# Design review: a minibinder against a ClbS/DfsB family protein

The target was a ClbS/DfsB family four-helix bundle protein from a Chloroflexota bacterium.

Target sequence: MNDSDPKSKADVLGAIDSAWTTLVSFFEPLTGAQMTVPTDAAGWSVKDHLVHLAVWLQAVPALVEGRSLAAALGVSEETYREGFDAVNAELHRQTQHIALDDVLRRLRDTHASTRDLLEKMDEQDFFKPFNHFQPASTRTYPIVRWIIGDTAEHYLEHIPWMRAIIESDPG

Starting binder, 75 residues: MTKEEFAEKLGKLLPTDSEPYPEDRAKKALKLIDEARAKGLTTPAQIIRFIAEKQVQTNFEPGKYTDEELDKLVE

This is the structural model for those sequences.
């Protein structure tokens, strides 16, 4: 999955649109109770997974605009340096009490604004090195790898996990 | 150190957005270790650098470390 990087801006936007449609089709028919009451072994509800996606989307504009990724995620630089397990634990603590309607609004708004920003980017910017945008980094891989990873790929990865939550909770 | 133990340590060093399911991360690491070894990479540092090129959604940057430092991180 990660080895099949998009080869054009059009491919990136197409993959994002397709994955977004798949994600919305998954959660739109769910009830508020289905999205908030059952949890997985880590204590995450569907709502928690959805807000996690929304927060990581915020890193994409920050990345391409050369801004702090820690600030964009809403964590300290210390937490960010500890690694993504520490980041995700802190994000869950910050967001688990946000009301479902606010989570859904945030997810939709963040997707739309991120998609709009990516649509306005020049083709060549997708294939510039990560450290062109984040100069303190030693990473030289094309920035498109991060972009697709936190958009289309991230949306699709969480769907089976969320589906398992609503299918297995009564037990 | 077994391959499974190495994969677990790599998952802690190179976490991805596979939270909350760390077992999927360990499976991905095992596959990537196999790929690295098939290319002739044998030391932990060589394998860490290979995997970091494949799993880009991490904040760990092996480029900031010497090979000796990387080998020690997973001992």
């Amino acid at each position: 999955m990660n080895d099949s990087d998009p080869k054009s801006k059009a491919d990136v936007l197409g993959a994002i649109d397709s994955a977004w449609t798949t994600l919305v089709s998954f959660f739109e028919p769910l009830t508020g109770a289905q999205m908030t009451v059952p949890t997985d072994a880590a204590g995450w509800s569907v709502k928690d997974h959805l807000v996690h996606l929304a927060v990581w989307l915020q890193a994409v504009p920050a990345l391409v605009e050369g801004r702090s990724l820690a600030a964009a995620l809403g964590v300290s630089e210390e937490t960010y340096r500890e690694g993504f397990d520490a980041v995700n634990a802190e994000l869950h603590r910050q967001t688990q009490h946000i009301a479902l309607d606010d989570v859904l609004r945030r997810l939709r708004d963040t997707h739309a604004s991120t998609r709009d920003l990516l649509e306005k980017m020049d083709e060549q910017d997708f294939f510039k090195p990560f450290n062109h945008f984040q100069p303190a980094s030693t990473r030289t891989y094309p920035i498109v790898r991060w972009i697709i990873g936190d958009t289309a790929e991230h949306y699709l990865e969480h769907i089976p996990w969320m589906r398992a939550i609503i299918e297995s909770d009564p037990g | 150190m077994t391959k499974e133990e190495f994969a677990e340590k790599l998952g802690k060093l190179l976490p991805t957005d596979s939270e909350p399911y760390p077992e999927d991360r360990a499976k991905k690491a095992l596959k990537l270790i196999d790929e690295a070894r098939a290319k002739g990479l044998t030391t932990p540092a060589q394998i860490i650098r290979f995997i970091a090129e494949k799993q880009v959604q991490t904040n760990f940057e092996p480029g900031k470390y010497t090979d000796e430092e990387l080998d020690k991180l997973v001992e």

The starting binder met the site mainly through two loops. Binder residues 15–21 lay against target residues including D40, W44, D85, E157 and W161, while binder residues 56–64 reached target Y80, F84 and the S137–G149 stretch. All structures and binding effects here were computed, not measured. Each variant was built on and compared with the parent sequence, meaning the best design up to that point.

## 1. D17S/E61Q

The binder with D17S/E61Q was predicted to underperform the parent sequence by a wide margin. Binder D17 had sat near the like charge of target D150, while binder E61 had hydrogen-bonded to target S137 and T138 and formed a salt bridge with R139. The variant could not be placed reliably. Losing that salt bridge may have outweighed any relief from repulsion.

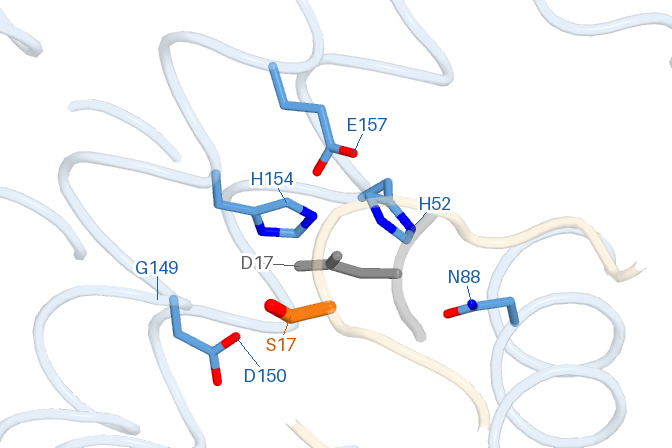
D17S overlaid on the parent pose near target H52, D150 and H154, with the old side chain gray, the new one orange and target residues blue. Dashes in these pictures mark polar contacts in a single prediction; some don't hold up in repeat predictions, and the text doesn't count them.

## 2. E61K

The predicted binding call for E61K was a large loss. No dependable pose emerged. This lone substitution replaced the carboxylate facing target R139 with a positive charge, probably turning attraction into repulsion and disrupting the hydrogen bonds to S137 and T138.

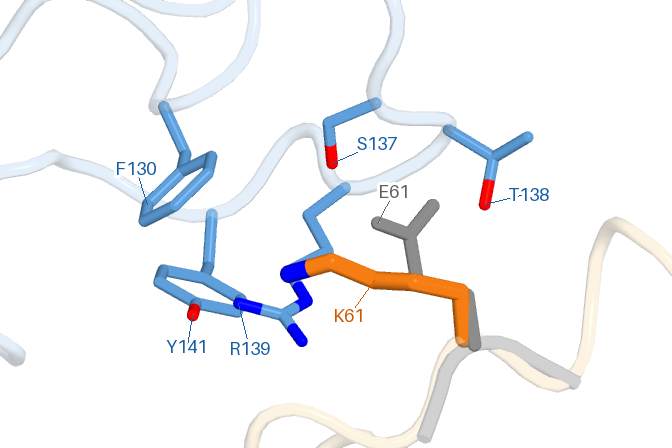
E61K overlaid on the parent pose beside target S137, T138 and R139.

## 3. V56Y/E61T

The V56Y/E61T variant was expected to bind far worse. Its position on the target was uncertain. Binder V56 had rested against target Y141 and R145, where tyrosine would need more room, and threonine at binder position 61 lacked glutamate's reach and charge. Either change could have contributed.

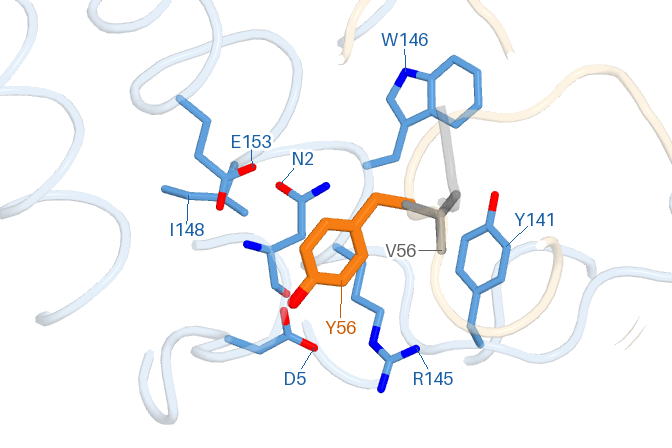
V56Y overlaid on the parent pose near target Y141, R145 and W146.

## 4. D17N/K28S

Carrying D17N/K28S, the modelled complex appeared much less stable than the parent's. Asparagine removed the binder's negative charge near target D150, and binder K28, in helix 2, had made no persistent target contact. Even so, no reliable pose was found, a result the earlier contacts did not explain.

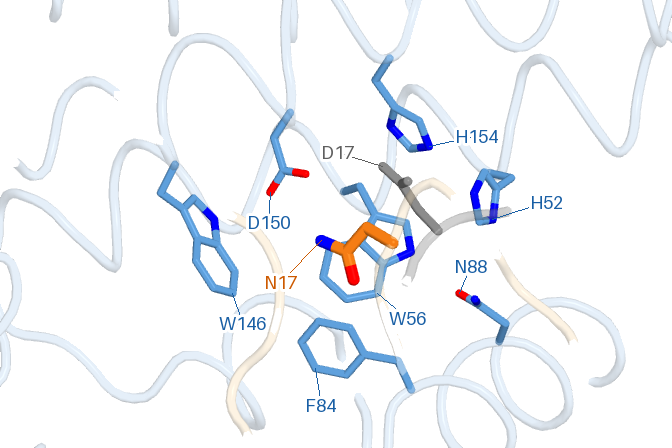
D17N overlaid on the parent pose among target W56, F84, D150 and H154.

## 5. V56P/N59S

The binder with V56P/N59S roughly matched the parent sequence in predicted binding and was not retained. Proline preserved valine's backbone hydrogen bond to target Y141 and its packing against Y141 and R145. Serine kept asparagine's hydrogen bond to the target Y80 backbone and its contact with F84, but lost those with G83 and R139. Both substitutions may have been tolerated, or their effects may have cancelled.

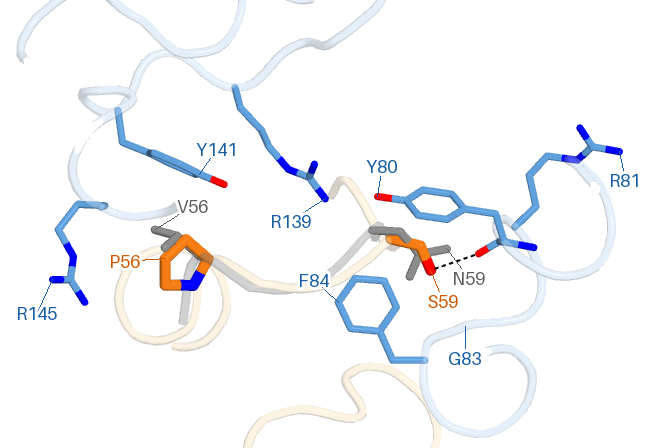
N59S and V56P with target Y80, F84, Y141 and R145.

## 6. K64Q

For K64Q, the predicted binding call was essentially no change. Binder K64 had leaned on target T138, which glutamine only grazed, suggesting that this loop contact contributed little. The parent sequence stayed.

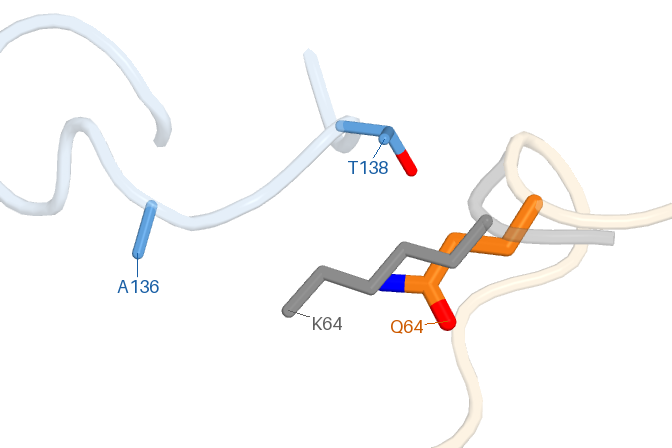
K64Q beside target A136 and T138.

## 7. N59V/F60D

The N59V/F60D variant was predicted to bind far worse. It yielded no trustworthy pose. Valine could not supply the side-chain hydrogen bond that both asparagine and serine had made to the target Y80 backbone. Binder F60 had only brushed target R139, but exchanging its ring for a charge could also have disturbed the loop.

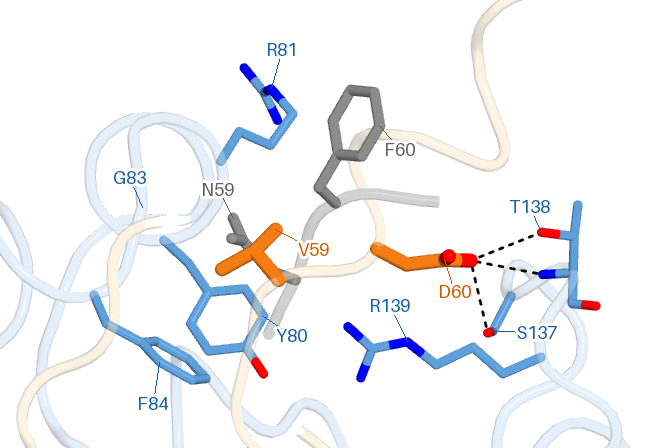
N59V and F60D near target Y80, F84 and R139.

## 8. N59L

With N59L, the computed complex appeared far less stable than the parent's. Again, the binder could not be positioned with confidence. Leucine is close to asparagine in size but nonpolar, so this single substitution suggested that greasy contact with target Y80 and F84 could not replace the hydrogen bond to the Y80 backbone.

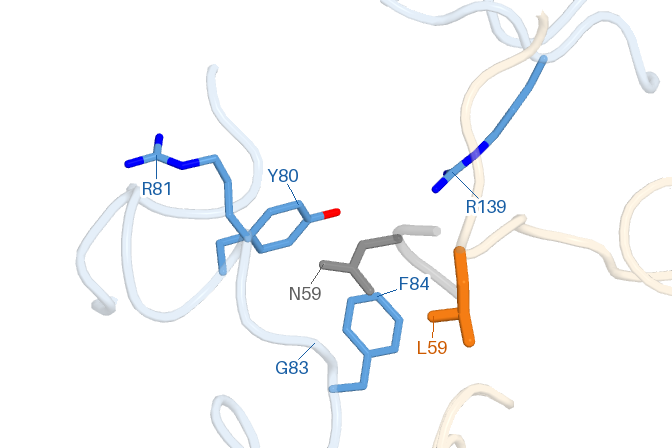
N59L overlaid on the parent pose near target Y80, G83 and F84.

## 9. D17H/E19A

The binder with D17H/E19A was predicted to outbind the parent sequence and became the new parent. Where aspartate had faced a like charge, binder H17 hydrogen-bonded to target D150, H154 and the G149 backbone, and nestled against W56, F84 and H154. Its own backbone bonded to target H52, W56 and N88. Binder A19 shed glutamate's repulsion from target D85, kept contact with W44 and reached W161.

Histidine offers both a flat ring and polar nitrogens, which plausibly suited this aromatic, partly acidic pocket. The serine and asparagine variants had lacked such a ring, although no variant isolated position 17 or 19.

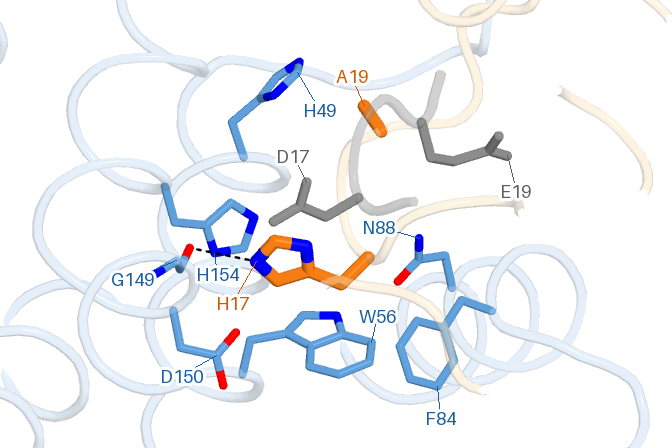
D17H and E19A with target W56, F84, N88, D150 and H154.

## 10. Y21W/N59T

The binding call for Y21W/N59T was a predicted loss. Tryptophan still lay against target D40, H49 and W161, but lost the hydrogen bonds that binder Y21 had made to D40 and H49. Threonine stayed against target Y80 and F84 yet, despite its hydroxyl, missed the Y80 backbone. Either loss could have mattered, and a regained salt bridge between binder E61 and target R139 evidently did not compensate.

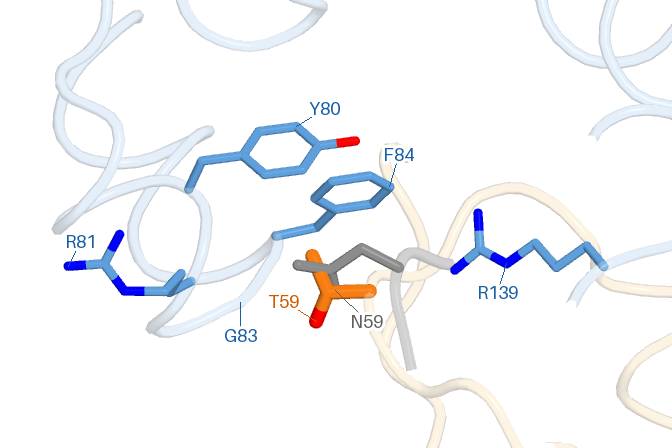
N59T near target Y80, G83 and F84.

## 11. V56P/Q57N

The V56P/Q57N variant was expected to bind better, and it became the parent sequence. Binder P56 kept the packing against target Y141 and R145, while the backbone hydrogen bond at this position shifted from target R139 to Y141. Binder Q57 had simply touched target G149; the shorter asparagine also contacted W146 and hydrogen-bonded to its backbone.

Salt bridges appeared from binder E53 to target R145 and from binder E61 to target R139, while binder H17 lost its hydrogen bond to target D150. Better polar reach and a loop stiffened by proline were both plausible causes.

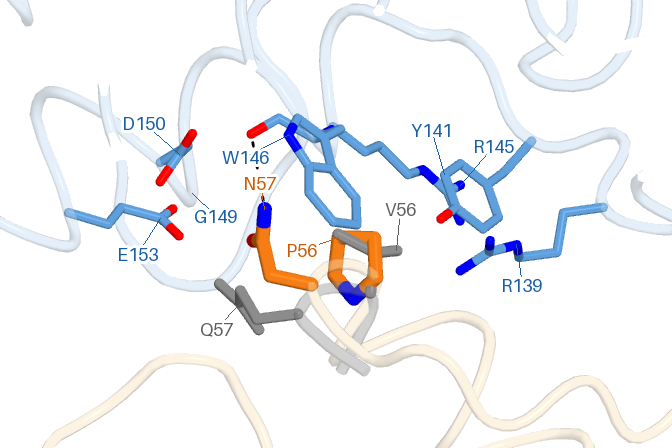
Q57N and V56P with target Y141, R145, W146 and G149.

## 12. E53R

Carrying E53R, the modelled complex appeared about as stable as the parent's, so the parent stayed. This helix 3 position lost its salt bridge to target R145 but kept its backbone hydrogen bond. Binder H17 and N57 gained hydrogen bonds to target D150, while binder P15 and N59 lost some packing. The tolerated charge reversal suggested that this salt bridge was dispensable.

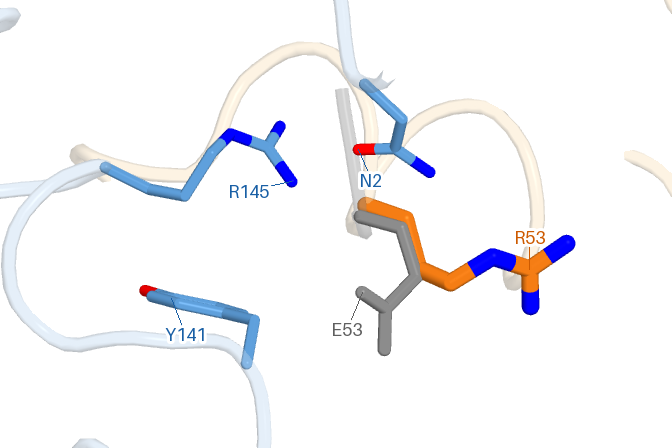
E53R near target N2, Y141 and R145.

## 13. S18N/P56Y

The binder with S18N/P56Y underperformed the parent sequence in the prediction. Binder N18 reproduced serine's contacts with target N88, E157 and W161, and binder Y56 reproduced proline's with target Y141 and R145. The contacts therefore did not explain the decline; added bulk or lost loop rigidity remained possibilities.

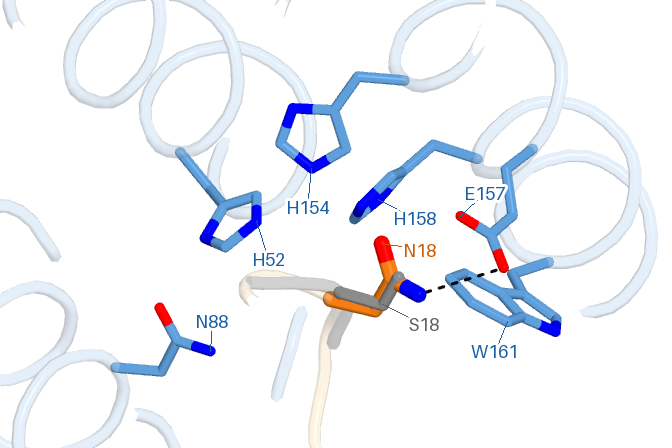
S18N among target N88, E157 and W161.

## 14. E53S

The computed binding call for E53S was little or no change, and it was not kept. Like arginine, serine gave up the salt bridge to target R145 while preserving the backbone hydrogen bond. This supported the inference that the side chain at binder position 53 mattered little.

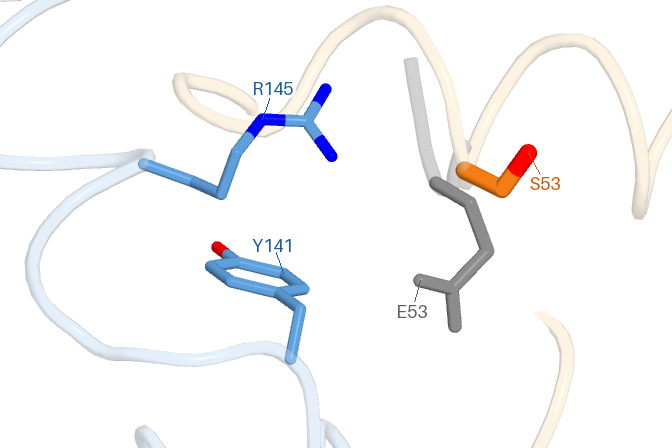
E53S beside target Y141 and R145.

## 15. A19G/E61M

The A19G/E61M variant was predicted to bind far worse. Binder A19 had fitted against target W44 and W161, whereas glycine made only glancing contacts and may have loosened the loop. Methionine still touched target S137 and R139 but made none of glutamate's hydrogen bonds, nor its salt bridge. Filling the space was apparently insufficient, though both substitutions could have been costly.

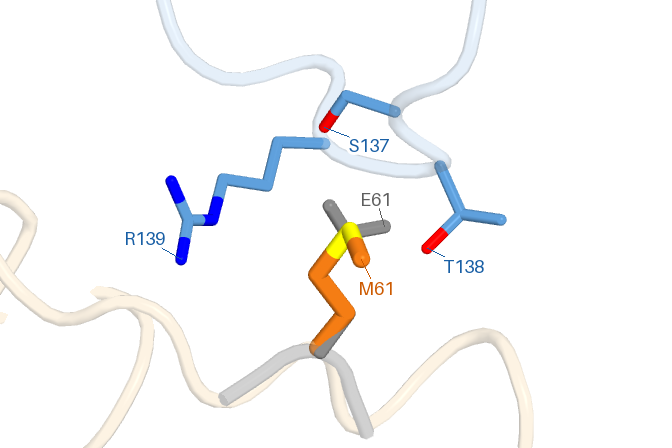
E61M beside target S137, T138 and R139.

## 16. D24S/E61K

With D24S/E61K, the modelled complex appeared much less stable than the parent's. No reliable pose was obtained. Binder D24, in helix 2, had lain against target W161, but E61K alone had already caused a similarly large predicted loss, so little could be concluded about D24S.

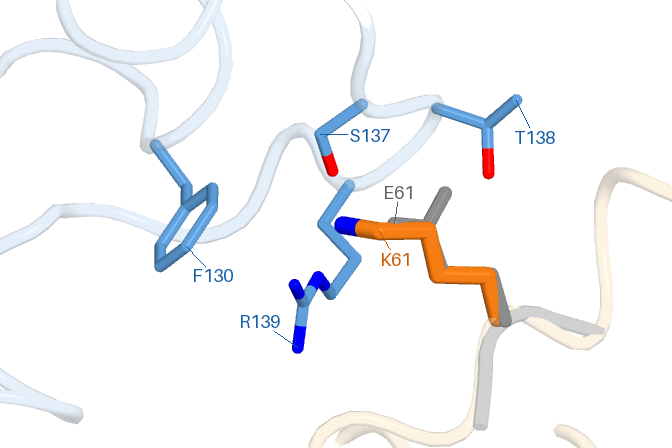
E61K overlaid on the parent pose near target F130, S137, T138 and R139.

## 17. A29L

The binder with A29L was predicted to outbind the parent sequence by a wide margin and replaced it. Neither alanine nor leucine at this helix 2 position made lasting contact with the target, so interface contacts did not account for the gain. The larger hydrophobic side chain may have improved the binder's internal packing and steadied its binding loops.

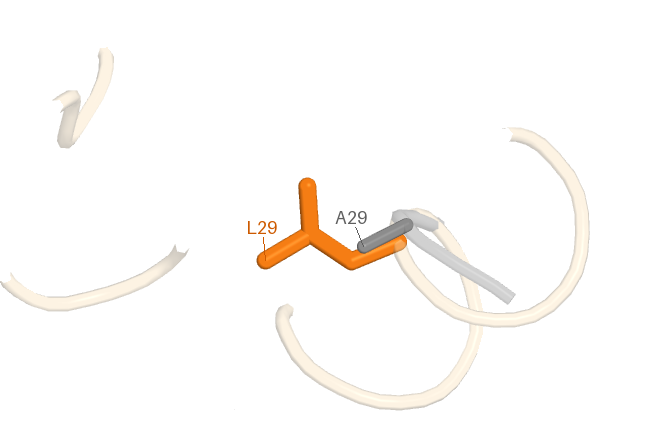
A29L, with no target residue close enough to be drawn.

## 18. E53D/E61R

The predicted binding call for E53D/E61R was a large loss. Binder D53 lost the backbone hydrogen bond and only skimmed target R145. Binder R61 exchanged glutamate's polar network for a like charge near target R139, and binder N57 also lost its bond to the target W146 backbone. Earlier variants made position 61 the likelier cause, without clearing E53D.

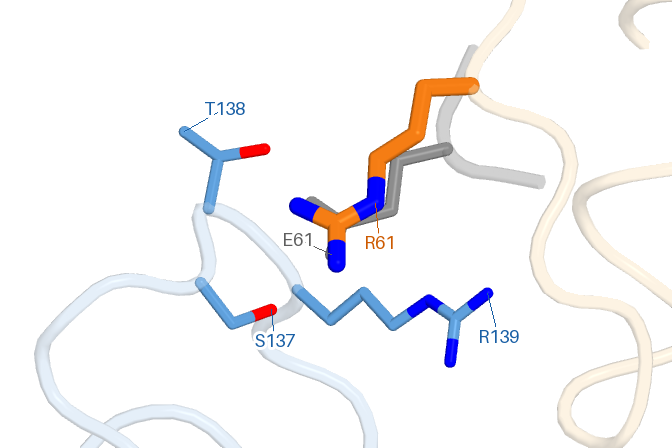
E61R beside target S137, T138 and R139.

## Final design and what the target wants

The best design was variant 17, which carried D17H/E19A/A29L/V56P/Q57N. It was predicted to bind far better than the starting binder, with a confidently modelled interface.

Final binder: MTKEEFAEKLGKLLPTHSAPYPEDRAKKLLKLIDEARAKGLTTPAQIIRFIAEKQPNTNFEPGKYTDEELDKLVE

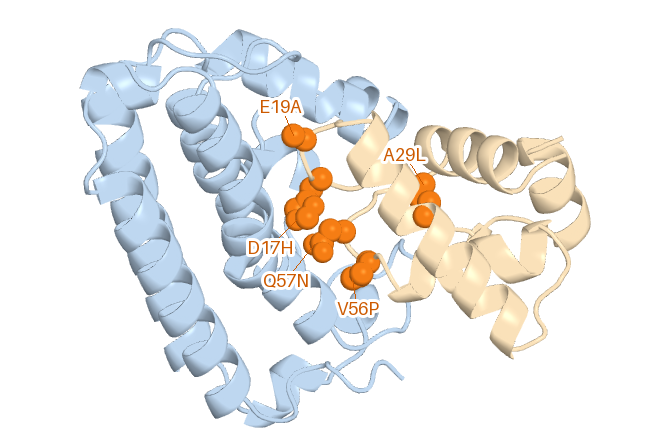
The final complex, with the target pale blue, the binder pale orange and the side chains that differ from the start shown as orange spheres.

In the binder's first contact loop, the predictions favored H17 in the pocket formed by target W56, F84, D150 and H154, together with a small, uncharged A19 against target W44 and W161. That pair outperformed the original acidic residues. The favored design also kept binder S18 bonded to target E157 and binder Y21 bonded to target D40 and H49. In helix 2, the predictions favored leucine at position 29, away from the interface, while binder R25 and K28 formed salt bridges with target D85 and E157.

In the second loop, they favored compact P56 against target Y141 and R145, paired with N57 reaching the target W146 backbone. Binder position 59 appeared to need a small polar side chain able to bond to the target Y80 backbone, as asparagine and serine did. Glutamate at binder position 61, facing target S137, T138 and R139, was the most consistent preference: every variant that replaced it fared far worse. Binder positions 53 and 64 looked more permissive.

The clearest things to avoid, by these predictions, were a positive charge at binder position 61 and a nonpolar residue at 59. Tyrosine at 56, glycine at 19 and tryptophan at 21 also appeared only in poorer variants, but always alongside another substitution.